Interviewer: A tryptophan sits on a strand in the middle of this site, with a helix and several loops nearby. The target is PorC, a pyruvate synthase subunit from Bacillota, possibly just one domain of it, and the binder is a 77-residue minibinder.

Target: MMDKVLLAGFGGQGVMFIGKILAYSGMLGSREICWIPSYGPEMRGGTANCSVIIADEEIHSPVIELADAGIVLNQPSYEKFLPRIKPGGVLVVNSSIIDLGAGRQDIEIIPVPASDIANQIGNPSLANMVCLGALLDKLTLLDMASVEKALDAVVGKKKPELYGLNVTAIKRGMGN

Starting binder: QEEEEEREEKILEKLFEFFFDFFEDFPKENYDSKSKSEELAFLTMKLFKEFRRELRNGVVDDDEFKKIFKEEIEEFQ

Co-folded model of the target and the binder:
């Protein structure tokens, strides 16, 4: 069993933080993990990206040709990474700022008004966590409990208020 | 058992903080070809797996890990 995840947006949108939380959640659940923050040609055009592989078996390659799932936070990332999702895969899209266009009919595109939701919570930086919430039940090896443990370990001990905001954002994304 | 889980959690915290900080500021030109980025990804995966195992066994501390990792990446560049 393996979840191959691609994550992309602009710098400052917290793409790397999504990857960190996914990877840490998997490690706390005794999963095999591969986390790679960027790939060569995919970095051109000003996007920040990372990939995470979560598995219950040994990972032999960190290379993702077609992903099982993804999150894209802005228009350039959507356009660049839409082709990178396998047929039957899932792509969460921050629809507050992304025009889906024709999309793809062979994948599940989940539009989430993540920037609008983050603003409603009162912290615009939370759009990344709203998108993570919308993705979470599509992953096979993680659940909300493991993500909460990861957030507590990474944020909760140092910044308890921020921990609560991240959990709130994820839960809002799950409801969409 | 609870102490072992707490120790593992602290080790993972240190590993991810280092990896996250290191790659956040990493120069993009080192990844600008597909073959180069794939080689680095394999090296990164190898080093992460090796050091997760070594830290669990108490063989390498986090300062030693940071030194070895930096040397491997600099040689790759």
């Amino acid at each position: 069993m393996m979840d191959k995840v691609l994550l992309a947006g602009f710098g400052g949108q917290g793409v790397m933080f999504i990857g960190k939380i996914l990877a840490y959640s998997g490690m706390l659940g005794s999963r095999e993990i591969c986390w790679i923050p960027s790939y060569g040609p995919e970095m051109r055009g000003g996007t920040a990206n990372c990939s995470v592989i979560i598995a219950d078996e040994e990972i032999h390659s960190p290379v993702i040709e077609l992903a099982d799932a993804g999150i894209v936070l802005n228009q350039p990332s959507y356009e660049k990474f839409l082709p990178r999702i396998k047929p039957g895969g899932v792509l969460v899209v921050n629809s507050s700022i992304i025009d889906l266009g024709a999309g793809r009919q062979d994948i599940e595109i989940i539009p989430v008004p993540a920037s609008d939701i983050a603003n409603q919570i009162g912290n615009p930086s939370l759009a990344n966590m709203v998108c993570l919430g919308a993705l979470l039940d599509k992953l096979t090896l993680l659940d909300m409990a493991s993500v909460e443990k990861a957030l507590d370990a990474v944020v909760g001990k140092k910044k308890p208020e921020l921990y609560g905001l991240n959990v709130t954002a994820i839960k809002r994304g799950m409801g969409n | 058992q609870e102490e072992e889980e707490e120790r593992e959690e602290k080790i993972l915290e240190k590993l991810f903080e280092f990896f996250f900080d290191f790659f956040e500021d990493f120069p993009k030109e080192n990844y600008d070809s597909k073959s180069k980025s794939e080689e680095l990804a394999f090296l990164t995966m190898k080093l992460f797996k090796e050091f997760r195992r070594e830290l669990r066994n108490g063989v390498v501390d986090d300062d030693e890990f940071k030194k070895i990792f930096k040397e491997e990446i600099e040689e790759f560049q």

Designer: That tryptophan is the target's Trp35, and the binder meets the site with two helices and their connecting loop. Every structure and binding effect here is computed rather than measured. Each candidate is made from the reference, the best design so far, and compared with it.

Interviewer: Start with F20K and Y31L. In the binder's first helix, Phe20 packs against target Lys20 and Trp35, while the loop's Tyr31 makes a backbone hydrogen bond to target Gly40. Is predicted binding stronger or weaker?

Designer: About equal, so the reference stays. The new lysine has no steady partner, and Leu31 rests on target Tyr39. A new salt bridge from binder Glu5 to target Lys149 may help offset the lost packing.

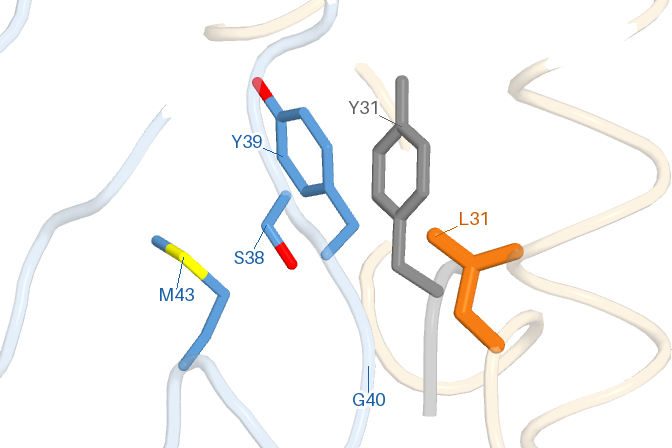
Y31L near target Tyr39 and Gly40, with the old side chain gray, the new one orange and target residues blue. Each close-up shows one of several predicted models, with close polar atoms joined by dashes; the description keeps to bonds found in a majority of the models.

Interviewer: K34D and F42L are in the second helix, where Lys34 grazes target Pro41 and Phe42 lies on target Ser61 and Pro62. Do they compromise predicted binding?

Designer: Yes, and both are dropped. No reliable pose emerges. Leucine may cover the proline less well than a flat ring, but the charge reversal could also be responsible.

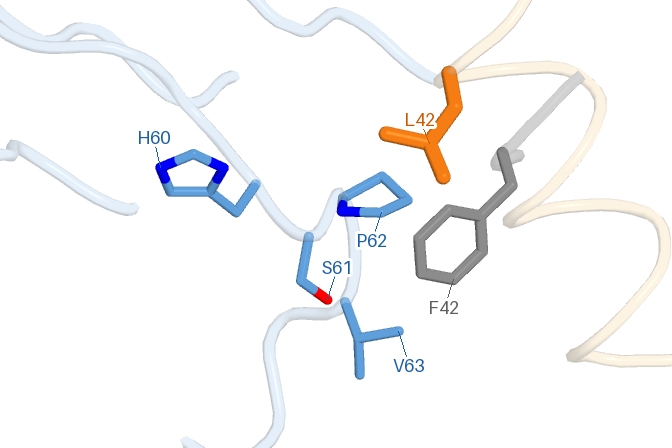
F42L beside target Ser61 and Pro62.

Interviewer: What do E13K and P27A do to predicted affinity? Both are in the first helix, with Glu13 against target Tyr24 and Pro27 lacking a steady contact.

Designer: They raise it, giving a new reference. The pose shifts: Lys13 packs on target Tyr24 and Ala153, and Ala27 on target Pro37 and Tyr39. Replacing proline may relax the helix, though neither edit is isolated.

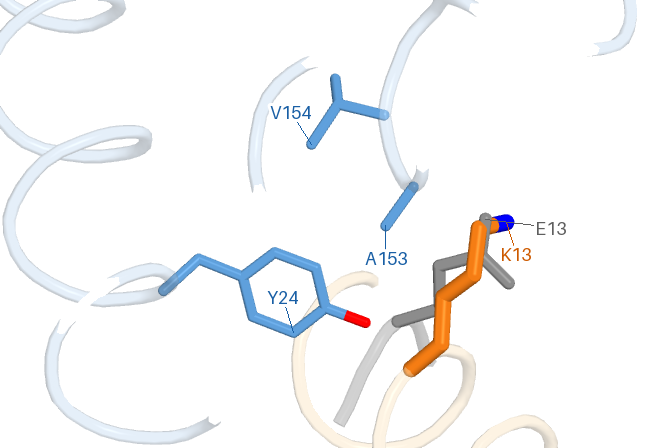
E13K near target Tyr24 and Ala153.

Interviewer: Next are K10A and M45A. Lys10 has no steady contact, and Met45, in the second helix, now rests on target Ile59. Stronger or weaker in the prediction?

Designer: Weaker, so neither is kept. Ala10 stays clear, Ala45 only brushes target Ile33 and Cys34, and binder Phe42 loses target Ser61. In this setting, nothing seems to replace the methionine's packing.

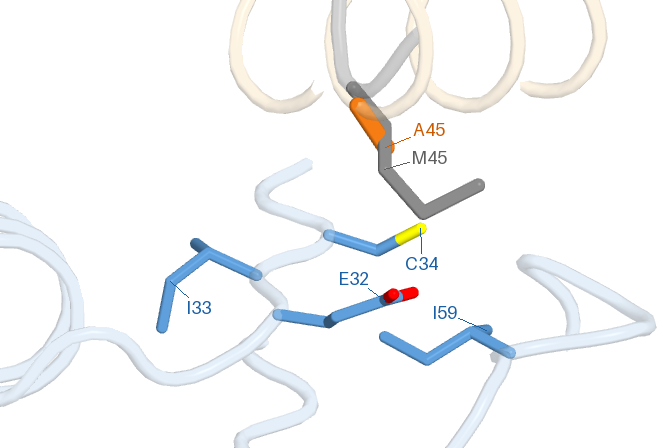
M45A near target Ile33, Cys34 and Ile59.

Interviewer: Now M45A comes with F20L, changing the residue on target Ile59 and the ring on target Lys20 and Trp35. Is computed binding compromised?

Designer: Yes, severely, and the reference stands. The binder has no dependable placement. Shrinking hydrophobic side chains on both helices may remove too much support from this design.

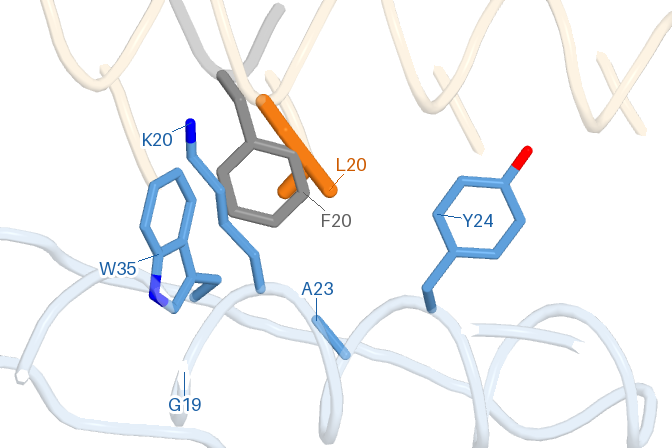
F20L beside target Lys20 and Trp35.

Interviewer: Take E24D, Y31P and E38R. Binder Glu24 touches target Trp35, Tyr31 touches target Gly40 and Pro41, and Glu38 touches target Pro62 and Val63. What happens to predicted affinity?

Designer: It falls sharply, and the set is discarded. With no trustworthy pose, contacts can't explain it. Proline could distort the loop by restricting its backbone, but it is one suspect among three.

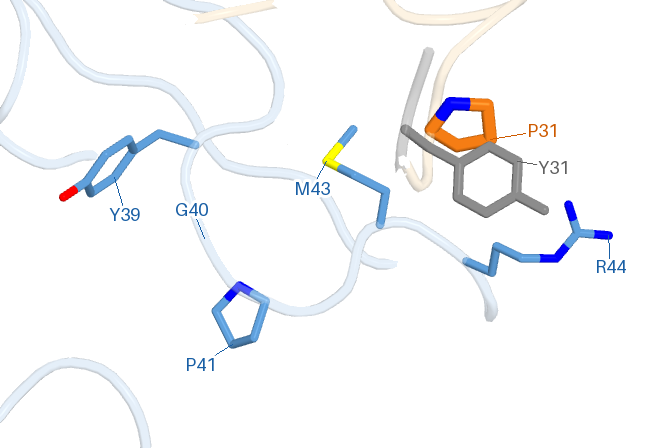
Y31P near target Gly40 and Pro41.

Interviewer: Consider F20L with K49Q. Phe20 lies on target Lys20 and Trp35, and Lys49, in the second helix, forms a salt bridge with target Glu32. Is modelled binding stronger or weaker?

Designer: Weaker, so the reference holds. Leu20 keeps the same partners, but neutral Gln49 only packs against Glu32, and binder Phe19 leaves target Trp35. The lost charge pairing may contribute.

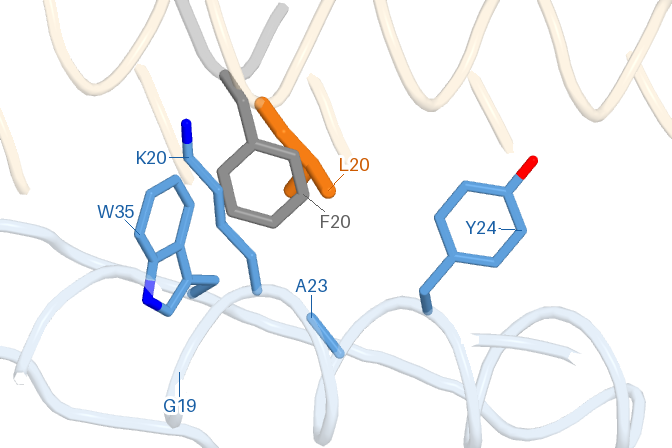
F20L near target Lys20, Tyr24 and Trp35.

Interviewer: Do E17S and E38R compromise predicted binding? Glu17, in the first helix, hardly reaches target Ala153, while Glu38, in the second, lies on target Pro62 and Val63.

Designer: No, they improve it, and this becomes the reference. Ser17 has no steady contact and Arg38 just grazes target Val63, so their own contacts don't explain it. The pose shifts, pairing binder Glu8 and Glu9 with target Lys149 and Lys157, which may help.

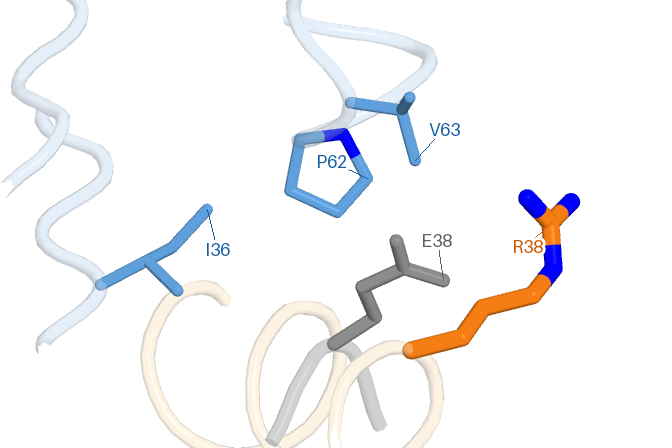
E38R near target Pro62 and Val63.

Interviewer: Now F20L, F23L and K49Q together. Both phenylalanines touch target Trp35, Phe20 also meets target Lys20, and Lys49 now only skims target Glu32, Glu58 and Ile59. What is the predicted effect on affinity?

Designer: It rises, and all three carry forward. Leu20 keeps its partners, Leu23 spans target Trp35 and Pro37, and Gln49 packs on target Glu32. The pose moves again, bringing binder Lys13 onto target Tyr24 and Leu28. Paired leucines may fit the tryptophan better, and this time Lys49 had no salt bridge to lose.

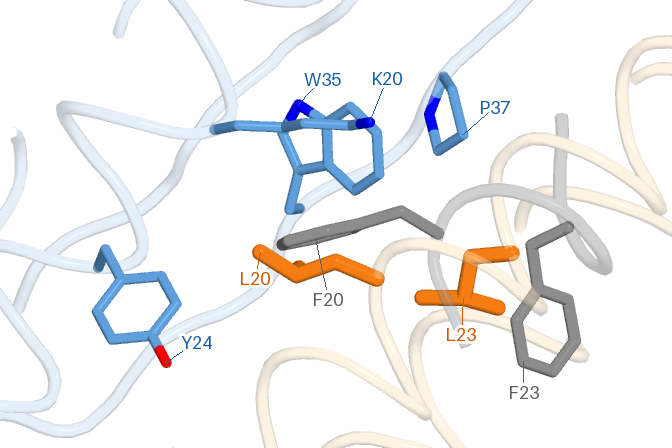
F20L and F23L around target Lys20, Trp35 and Pro37.

Interviewer: F16M and S17R face the target's helix. Phe16 covers its Ala23, Tyr24 and Met27, and Ser17 now hydrogen-bonds to Tyr24. Which word fits predicted binding, stronger or weaker?

Designer: Weaker, and both are set aside. Arg17 makes hydrogen bonds with target Tyr24 and Ala153, but Met16 loses target Ala23, and binder Lys13 stops packing on Tyr24. A broad ring may fill this patch better than a flexible chain.

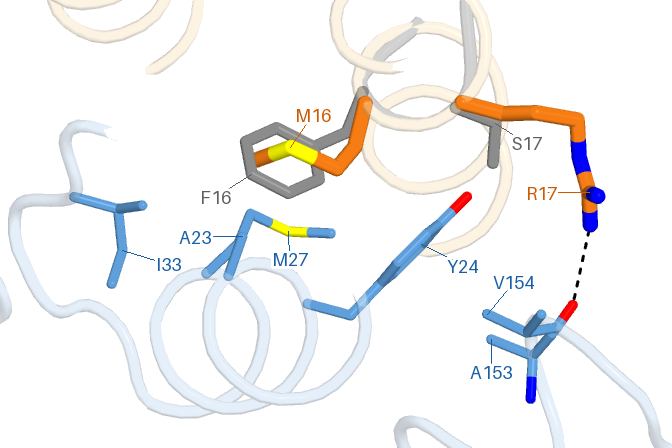
F16M and S17R near target Ala23, Tyr24, Met27 and Ala153.

Interviewer: Next, E24D with M45A. Glu24 packs on target Met16, Trp35 and Tyr39, with a salt bridge to target Lys20 and a hydrogen bond to Tyr39. Met45 now touches target Ile33 and Cys34. Is binding predicted to suffer?

Designer: No, it improves, making this the reference. Asp24 keeps the salt bridge and hydrogen bond, and Ala45 sits on Cys34. Binder Phe16 gains target Ile33, and binder Lys46 pairs with target Glu32. Shorter side chains may let this pose settle closer. Both edits appeared in losing candidates, so context seems to matter.

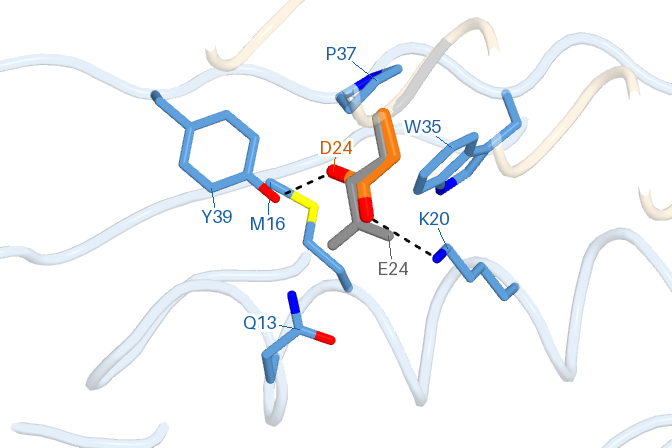
E24D among target Lys20, Trp35 and Tyr39.

Interviewer: What do Y31P and L40K do to computed affinity? Tyr31 lies on target Tyr39 and Pro41, and Leu40, in the second helix, has no steady target contact.

Designer: They reduce it greatly and are rejected. No convincing pose forms, as with the earlier proline here. That casts suspicion on the loop, though losing Leu40 could also disturb the binder's fold.

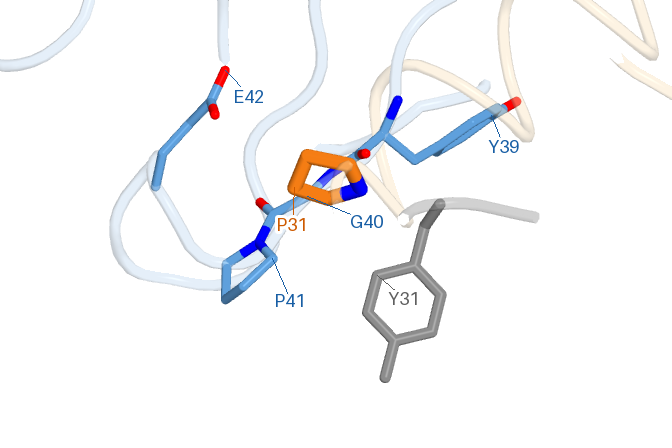
Y31P laid onto the reference's pose, near target Tyr39 and Pro41.

Interviewer: Then E4F, K10A and S37T. Glu4 and Lys10 lack steady contacts, and Ser37, in the second helix, brushes target Pro37. Stronger or weaker, as modelled?

Designer: Neither, so the reference is unchanged. Phe4 and Ala10 stay off the target. Thr37 packs on Pro37, presumably through its added methyl, without evident benefit.

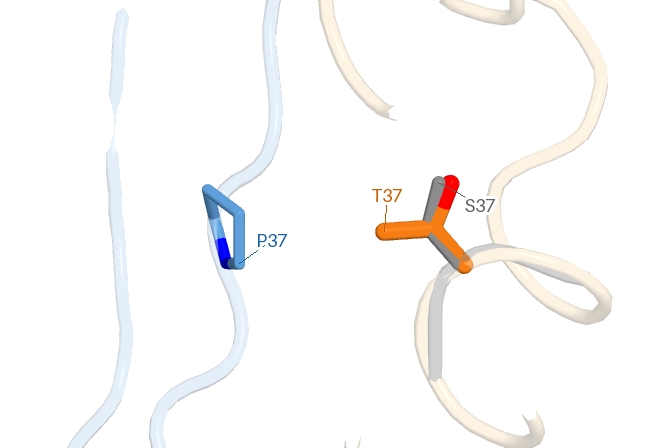
S37T beside target Pro37.

Interviewer: Do L20E and A45F compromise predicted binding? Leu20 sits against target Lys20 and Trp35, and Ala45 against target Cys34.

Designer: Yes, heavily, and neither survives. The binder finds no reliable position. Glutamate may be costly to bury beside the tryptophan, or phenylalanine may crowd the strand.

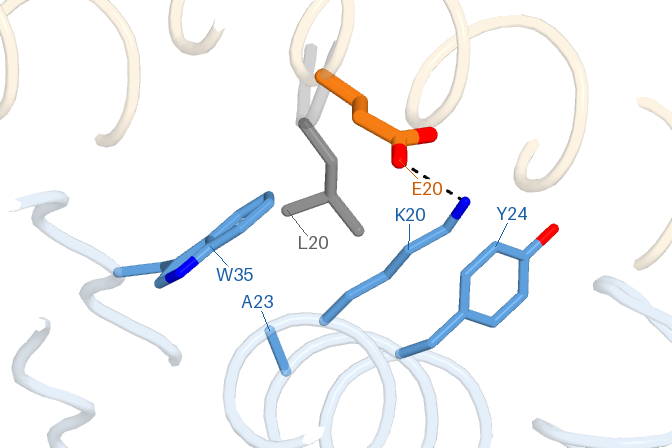
L20E near target Lys20 and Trp35.

Interviewer: Take S17L, A41Y and F42S. Ser17 hydrogen-bonds to target Tyr24, Ala41 touches target Ile36, and Phe42 covers the target loop from Ile59 to Pro62. Where does predicted affinity go?

Designer: Far down, so the reference remains. Leu17 packs on target Tyr24 and Val154, and Tyr41 reaches target Ile33, Cys34, Ile36 and Pro62. But Ser42 holds nothing steadily, and binder Lys34 loses its hydrogen bonds to target Ser38 and Tyr39. The new packing apparently can't repay those losses.

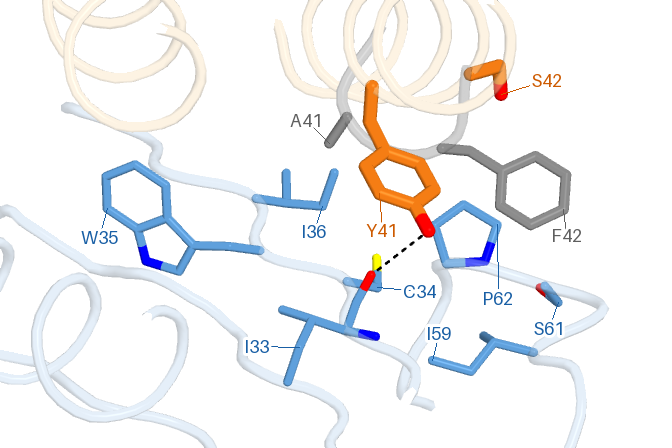
A41Y and F42S near target Cys34, Ile36, Ile59 and Pro62.

Interviewer: With L23D, K28Y and F42W, is predicted binding stronger or weaker? Leu23 touches target Trp35 and Pro37, Lys28 touches target Tyr39, and Phe42 covers that same loop.

Designer: Much weaker, and they are dropped. There is no credible pose to inspect. Aspartate puts charge on a nonpolar patch and tryptophan may be too bulky, but the causes can't be separated.

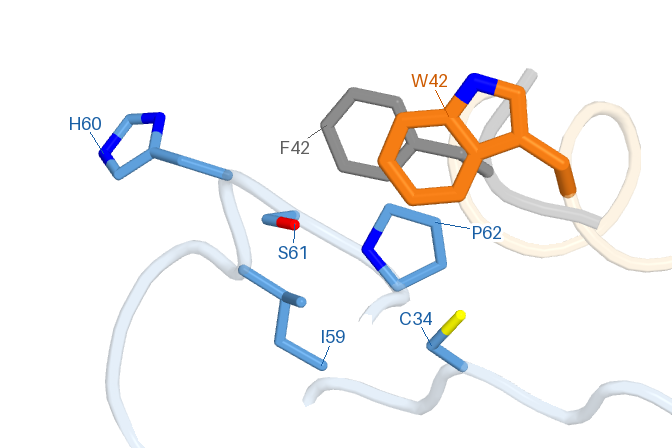
F42W near target Ile59, His60, Ser61 and Pro62.

Interviewer: Do E2K and S37T compromise computed binding? Glu2 has no steady partner, and Ser37 lightly touches target Pro37.

Designer: No, it matches the reference, which stays. Lys2 remains uninvolved and Thr37 again packs on Pro37, suggesting that this small contact adds little.

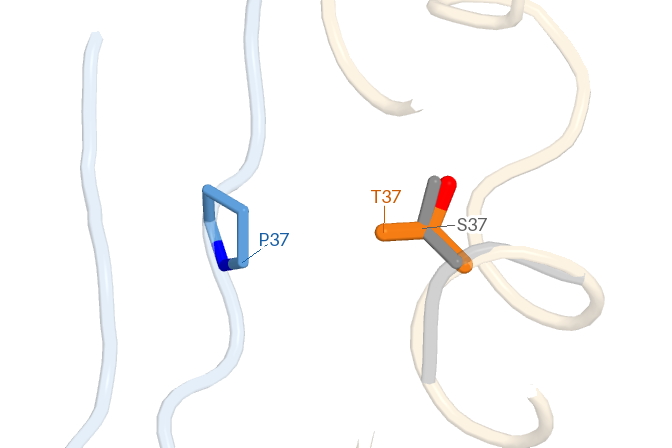
S37T next to target Pro37.

Interviewer: What do Q1G and S35E do to predicted affinity? Neither Gln1, at the binder's tip, nor Ser35, in its second helix, steadily touches the target.

Designer: They leave it about the same and aren't adopted. Neither replacement engages the target, which probably explains it.

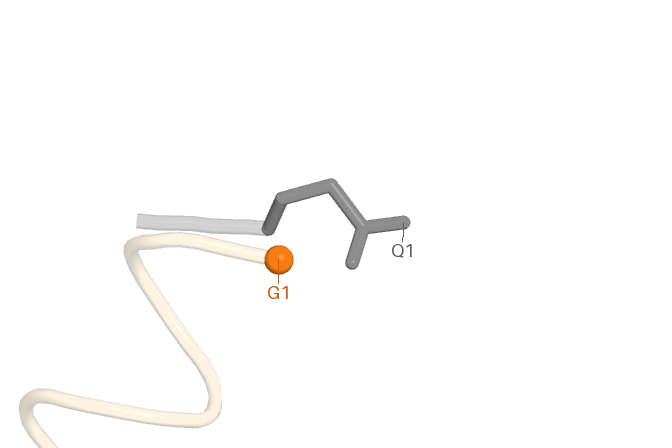
Q1G, with no target residue close enough to be drawn.

Interviewer: Which design comes out best overall?

Designer: The candidate that added E24D and M45A, which also carries E13K, E17S, F20L, F23L, P27A, E38R and K49Q. It is predicted to bind far better than the start, with a confidently modelled interface.

Final binder: QEEEEEREEKILKKLFSFFLDFLDDFAKENYDSKSKSRELAFLTAKLFQEFRRELRNGVVDDDEFKKIFKEEIEEFQ

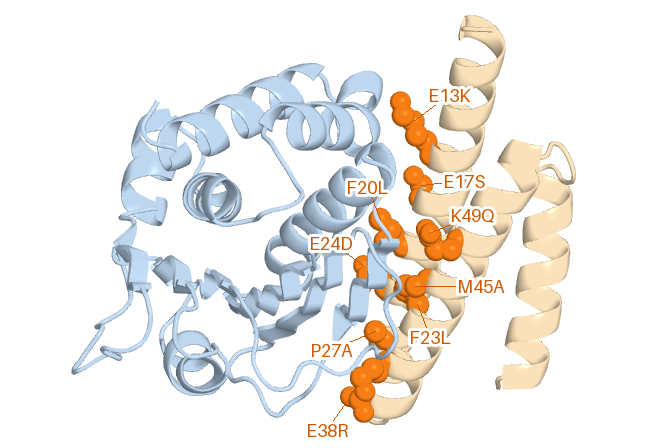
The final complex, with the target pale blue, the binder pale orange and side chains that differ from the start as orange spheres.

Interviewer: So what does this target want from a binder?

Designer: The predictions favor a nonpolar center: binder Leu20 and Leu23 on target Trp35, Phe16 across target Ala23, Tyr24, Met27 and Ile33, and Phe42 on the target's Ile59 to Pro62 loop. In the final pose, alanines at binder positions 27, 41 and 45 suit the close approach to target Pro37, Ile36 and Cys34.

Around that center, they favor matched polar groups. Binder Asp21 and Asp24 pair with target Lys20, and binder Lys46 with target Glu32 and Glu58. Binder Lys13 and Ser17 hydrogen-bond to target Tyr24, and binder Lys34 to target Ser38 and Tyr39.

They disfavor candidates with acids at binder positions 20 or 23, proline at 31, added bulk at 41 or 45, or replacements for Phe16 or Phe42. Those edits all came with others, so the blame is inferred, and a side chain that fares badly in one setting may suit another.